Side-chain replacements in a minibinder against a GST C-terminal domain-containing protein

Target, from a Gammaproteobacteria bacterium: MTYLGDKYGLLTPMSGSRERARYDEWTSYILMELDAHTLYIIRRHHDLAHLYGSAPEALQAAREGFNKQIRWAETKLGDGEYAMGDGFSGVDILLTSCLDWAHAYDFELADNLNEYRATLHQRPAYKTAAALNFSVRAGA

Starting binder, 65 residues: GFSKFFSGFHQLNFILIFIAAELKDNGVPIDVEKLPIDDSDVEDFDDEEDLMRFALDRFLRVVLQ

Predicted structure:
Amino acid sequence: MTYLGDKYGLLTPMSGSRERARYDEWTSYILMELDAHTLYIIRRHHDLAHLYGSAPEALQAAREGFNKQIRWAETKLGDGEYAMGDGFSGVDILLTSCLDWAHAYDFELADNLNEYRATLHQRPAYKTAAALNFSVRAGA
Amino acid sequence: GFSKFFSGFHQLNFILIFIAAELKDNGVPIDVEKLPIDDSDVEDFDDEEDLMRFALDRFLRVVLQ
């Protein structure tokens, strides 16, 4: 994403700026705290529970971990329309995708996160991506 | 039927298509309809990491054309 943003002047802040540091902070948080430590575990033990046996305590801990970690996103987003505050960026693509998967696993998301998702869902590019991605998987 | 559920791949591929569609809406000439990966191609992979690399390679080929 960063290479494409730099190449096309879109989706990412300029290298070396304060906004690039905030962008990198958001990106690291989404990938490590919201996905790697929580949703990955849920995918493994919820979707693959037959292989690993039942692990209800591990799944409960992962769900509690996600609910704790998501409060940082609630706070950082606040009343902002976009994660970076001044306009749409690649962080919004990552965060919206992560929140949609959390919703698919039946997490209750705070009101500002649901309003955020609803706004991003109205983007033509989101609708295009959802239509193309879901049409490929609809055959399953 | 659900033995090859690759939720990580589906998240990655959605993100890649979303990126490409945003670039297209901003005037970059991208044929986003070439990005989806057919279910038959998905079933050719035994390893989610290989499928994710395949998706990324296709994305780069389509976007950087």

The site is mostly helical. Binder helix 1 runs from target R43 and W101, across a largely nonpolar surface around I93, Y126 and A129, to L10. Binder helix 3 meets target L4 and K7.

All effects on binding are estimated from modeled structures, and none has been tested experimentally. Each step starts from the running best, and its replacements, all in the binder, carry forward only if predicted binding improves.

1. Binding after G8N, H10F, K24R and L64F is predicted to improve. N8 adds a side chain that meets target Y40 and hydrogen-bonds to R43, while R24 reaches target T128, where lysine had no steady partner. F10 trades target W101 for a backbone hydrogen bond to N133, and F64 moves from target K7 to Y3 and L4. The new polar bonds may help, but no replacement is isolated. All four carry forward.

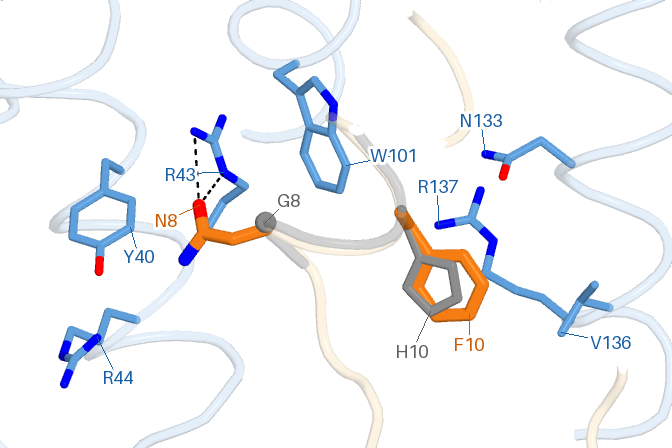
H10F and G8N near target Y40, R43, W101 and N133, with old side chains gray, new ones orange and target residues blue. Each close-up shows one of several predicted models, with close polar atoms joined by dashes; the text follows the consensus of the predictions, so the two can differ.

2. The F10E, N13L, V28M variant looks like neither a better nor a worse binder than the running best in the model. E10 forms a salt bridge with target R137, but positions 10 and 13 lose their hydrogen bonds to target N133, and M28 leaves target Y8. Gain and losses may cancel.

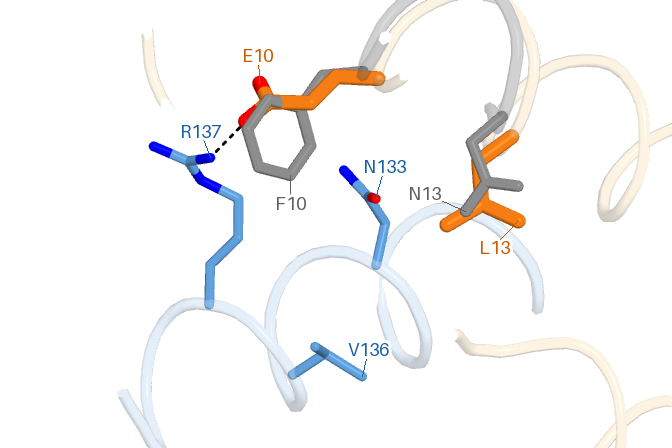
F10E and N13L near target N133, V136 and R137.

3. Adding F2L and S7P should leave binding about the same. Position 2 has no lasting contact either way. P7 gives up serine's hydrogen bonds to target R43 and D47 but rests against R43, L48 and W101, plausibly an even exchange of polar for nonpolar contact.

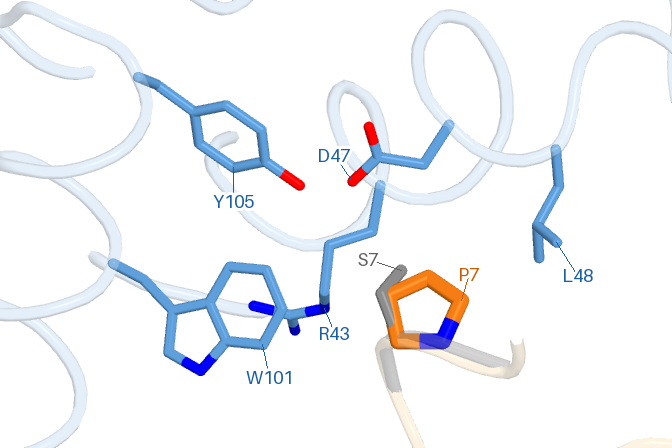
S7P near target R43, D47, L48 and W101.

4. N13E, A21V, R24Q and V28L: a much worse binder, by prediction. The shorter Q24 loses the hydrogen bond to target T128, and E13 swaps target N133 for a salt bridge with R137. L28 adds target L10. V21 keeps target A125 and T128, but its branched side chain may crowd them, and binder V32 and P36 come off target L132.

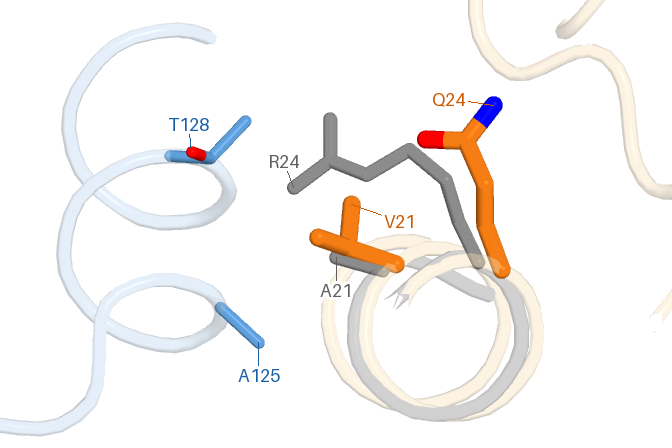
A21V and R24Q near target A125 and T128.

5. When F14Y, I19V and P36V are introduced, the modeled complex is weaker. Y14 loses target A130, while V19 and V36 keep their predecessors' partners. The added hydroxyl may fit poorly, or the smaller V19 may cover target M1 and I93 less fully.

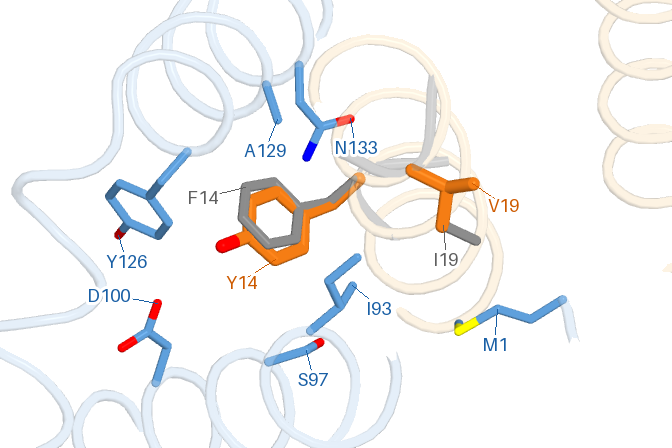
F14Y and I19V near target M1, I93, S97 and Y126.

6. Predicted binding after F14L, E22I and F59Y is greatly reduced. L14 no longer reaches target S97 or Y126, and Y59 only grazes target L4. I22 gains target L11 but cannot keep the salt bridge with R123, and leaving that charge without its partner may be costly.

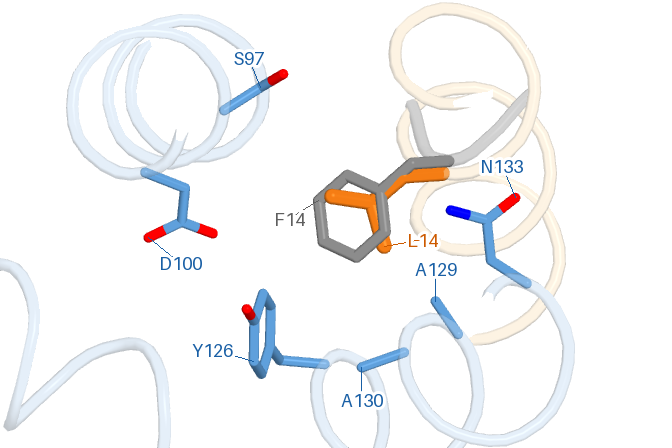
F14L near target S97, Y126, A129 and N133.

7. The S3A, Q11K, F14G variant is predicted to bind about as well as the running best. A3 sits clear of the target. K11 replaces glutamine's hydrogen bonds with a salt bridge to target D35, though it lies near the positive R43. G14 gives up nearly all the ring's contacts. The salt bridge may compensate, but the contacts do not fully explain this tolerance.

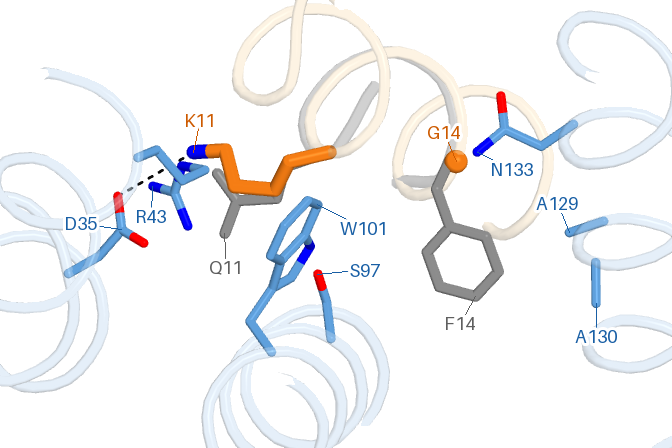
Q11K and F14G near target D35, R43, A129 and N133.

8. Adding Q11K and N13Y is expected to weaken binding. K11 again pairs with target D35 beside R43. Y13 loses asparagine's hydrogen bond and only brushes target N133, while binder S7 slips off target R43 and D47. In this pose the ring seems to return little for the lost bond.

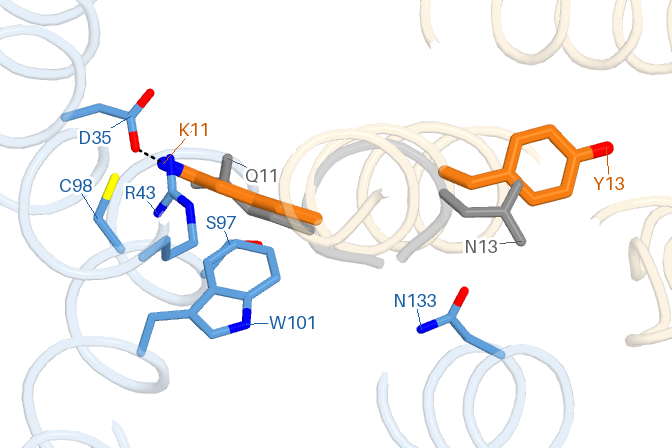
Q11K and N13Y near target D35, R43, W101 and N133.

9. F14R, R24V and V28D: a far worse predicted binder. R14 loses target S97, Y126 and A129, V24 cannot hydrogen-bond to target T128, and D28 scarcely meets target Y8. Placing charges against largely nonpolar surfaces probably adds to the cost.

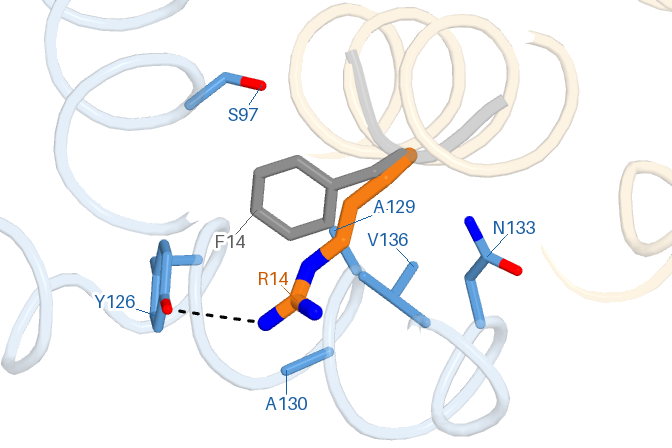
F14R near target S97, Y126, A130 and N133.

10. With F6N, N8Q, V28I and D39V, the computed complex is weaker. Q8 keeps the hydrogen bond to target R43 and adds one to the Y40 backbone, I28 adds target L10, and V39 meets target G139. The small, polar N6 loses most of phenylalanine's contact with target L48 and L51, which may outweigh those gains.

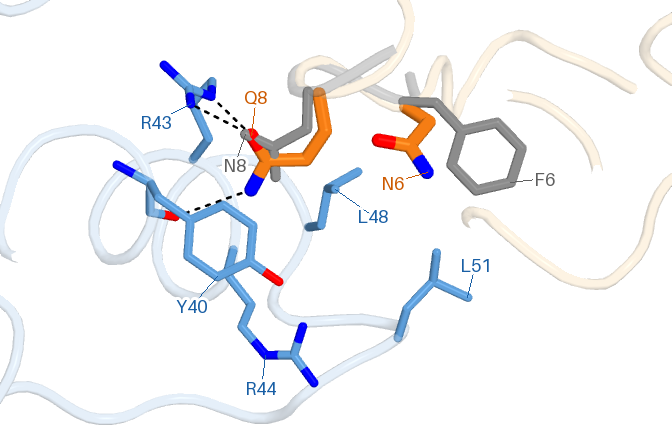
N8Q and F6N near target Y40, R43, L48 and L51.

11. Binding after P36R and D39P is predicted to improve. R36 stays against target L132 and is long enough to hydrogen-bond to S135. P39 offers a nonpolar ring to target V136, which aspartate hardly reached. Either could explain the gain, which comes despite binder Q11 losing its hydrogen bonds. Both join the running best.

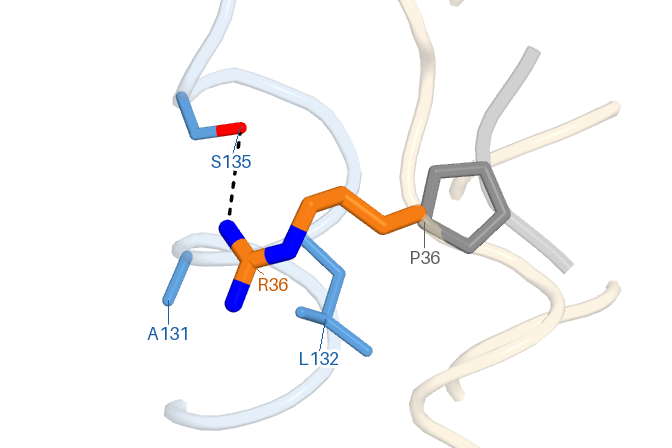
P36R near target A131, L132 and S135.

12. The F2L, Q11V, F59M variant looks like a worse binder than the running best in the model. L2 remains free, V11 keeps target R43 and W101, and M59 keeps target L4. These unchanged partners leave the decline unexplained, though valine is generally less suited to a helix than glutamine.

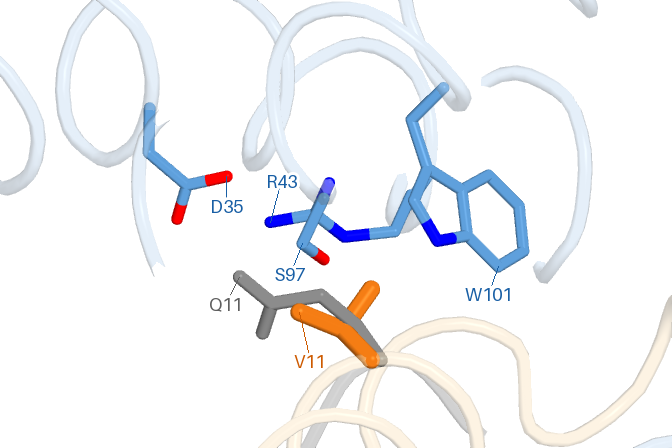
Q11V near target D35, R43 and W101.

13. Adding F14Y and L23I is expected to make binding weaker. Y14 loses target A130 and F134, and I23 trades target L11 for Y8. As in step 5, tyrosine comes away from target A130, suggesting an awkward hydroxyl, although neither step tests it alone.

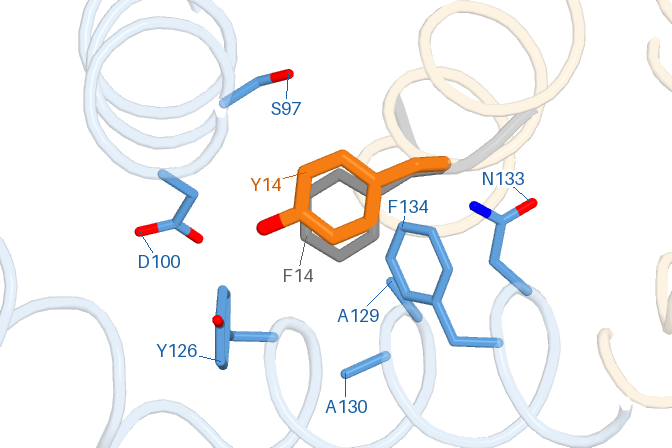
F14Y near target Y126, A130, N133 and F134.

14. Q11E, F18L, E22G and V32A: a much worse binder, as computed. The binder cannot be placed reliably, so its new contacts are unknown. Plausible causes are removal of the F18 ring from among target F88, I93 and Y126, and of the E22 charge that paired with target R123.

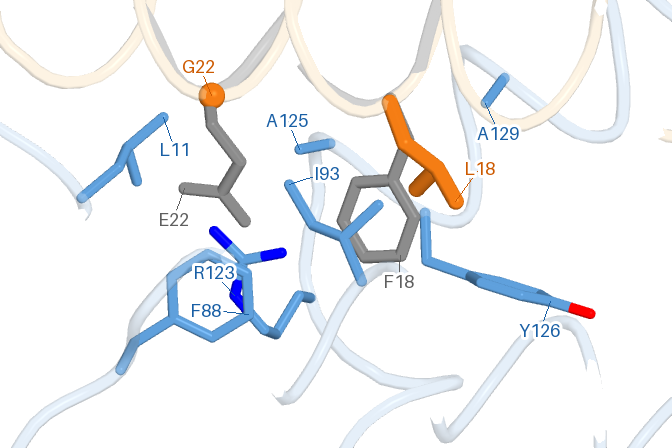
F18L and E22G with target F88, I93, R123 and Y126.

15. When S3Q, Q11K and N13Y are introduced, the predicted complex is tighter. Q3 has no stable contact, K11 gains the salt bridge to target D35, and Y13 exchanges a hydrogen bond for packing against target N133 and V136. The last two replacements fared worse in step 8, so context matters: Q3, R36 or P39 may help the ring settle. Q3, K11 and Y13 carry forward.

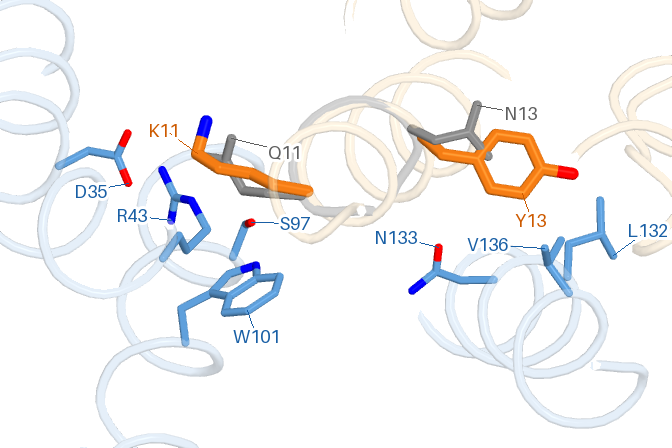
Q11K and N13Y near target D35, R43, N133 and V136.

16. Predicted binding after F5L, N8S and F10K is reduced. L5 leaves target H50, and the shorter S8 loses the hydrogen bond to target R43. K10 trades target V136 for W101 and brings a positive charge close to R137, where repulsion is likely.

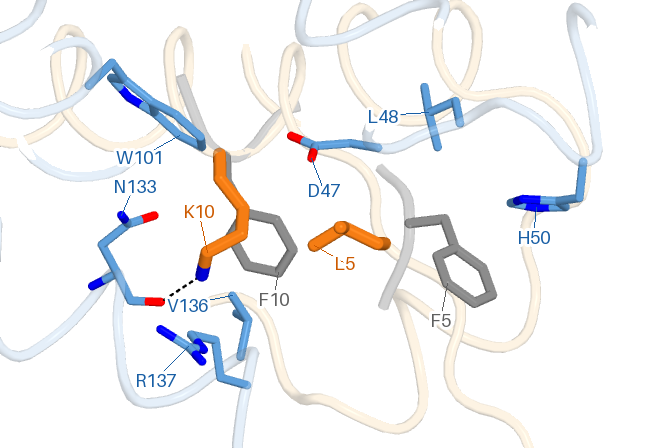
F10K and F5L near target H50, W101, V136 and R137.

17. The F18I, R24Y, P39N, F59Y variant is modeled as a far worse binder than the running best. I18 loses target F88 and A125, suggesting that it underfills the ring's space. Y24 drops the hydrogen bond to target T128, N39 shifts from target G139 to R137, and Y59 again only skims target L4.

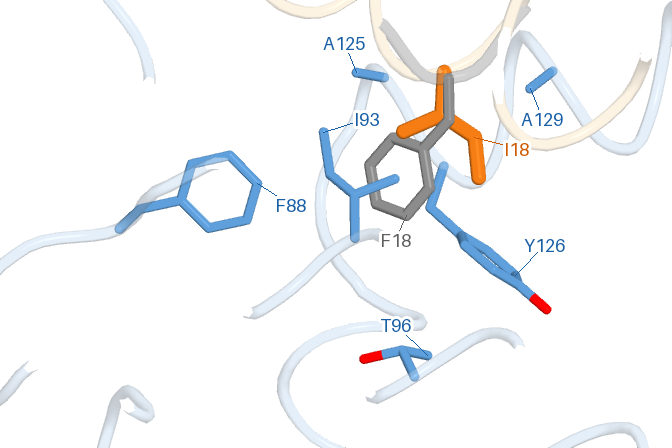
F18I near target F88, I93, A125 and Y126.

18. Adding F5R and S7P is expected to tighten binding. R5 leaves target H50 and lies lightly by L48. P7 loses serine's hydrogen bond to target D47 but nestles among R43, D47, L48 and W101. Proline may suit the start of the helix, yet step 3 showed no gain, so R5 or the intervening replacements may matter. Both are kept.

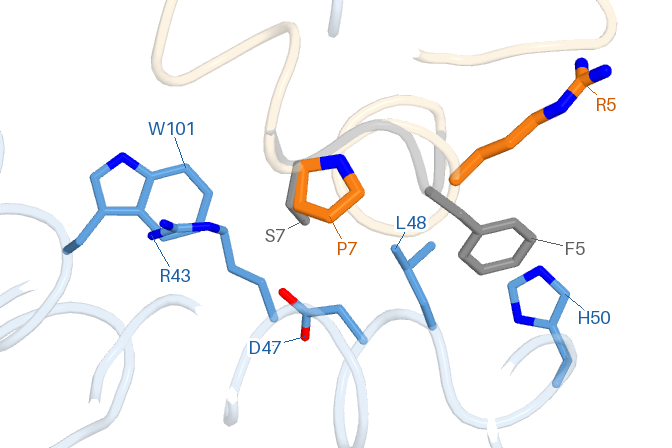
S7P and F5R near target R43, D47, L48, H50 and W101.

19. With N8D and F14G, the modeled complex is weaker. D8 turns the hydrogen bond with target R43 into a salt bridge, but G14 vacates target S97, Y126 and A130, and binder Y13 comes off target N133 and V136. Lost packing may be responsible. Unlike in step 7, there is no newly added K11 to offset it.

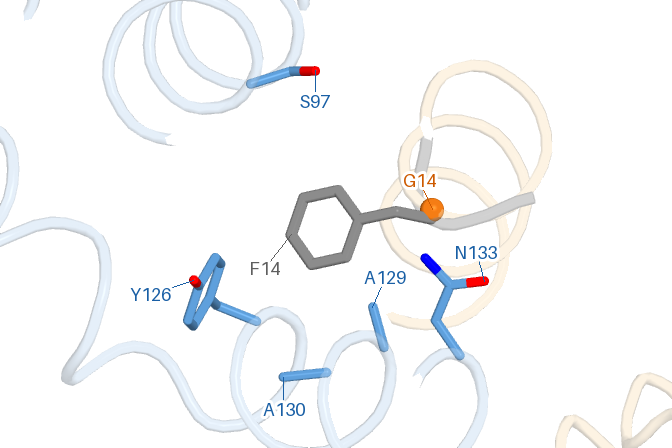
F14G near target S97, Y126, A129, A130 and N133.

The overall best design comes from step 18 and is predicted to bind far better than the start. It carries S3Q, F5R, S7P, G8N, H10F, Q11K, N13Y, K24R, P36R, D39P and L64F.

Final binder: GFQKRFPNFFKLYFILIFIAAELRDNGVPIDVEKLRIDPSDVEDFDDEEDLMRFALDRFLRVVFQ

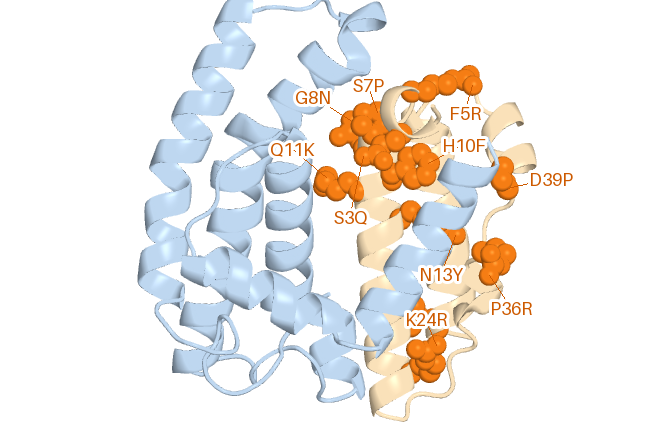
The final complex, with the target pale blue, the binder pale orange and side chains that differ from the start as orange spheres.

The predictions favor a binder helix with a nonpolar middle: F14 against target Y126 and A130, F18 against target F88 and I93, and I15, I17, I19 and a small A21 alongside. Around it they favor polar partners: N8 for target R43, K11 for target D35, E22 for target R123, R24 for target T128 and R36 for target S135. At the edges they favor rings, with P7 by target W101, F10, Y13 and P39 around target V136, and F59 and F64 over target L4. Because replacements came in groups, these preferences are inferences, and the value of P7, K11 and Y13 appears to depend on context.

The predictions disfavor designs with aliphatic residues at binder position 18, tyrosine, leucine or arginine at 14, tyrosine or methionine at 59, or lysine at 10 beside target R137. Glycine at 14 is tolerated in only one of its two settings. Every variant that gives up binder E22 or R24 is predicted to bind far worse, which argues for keeping both.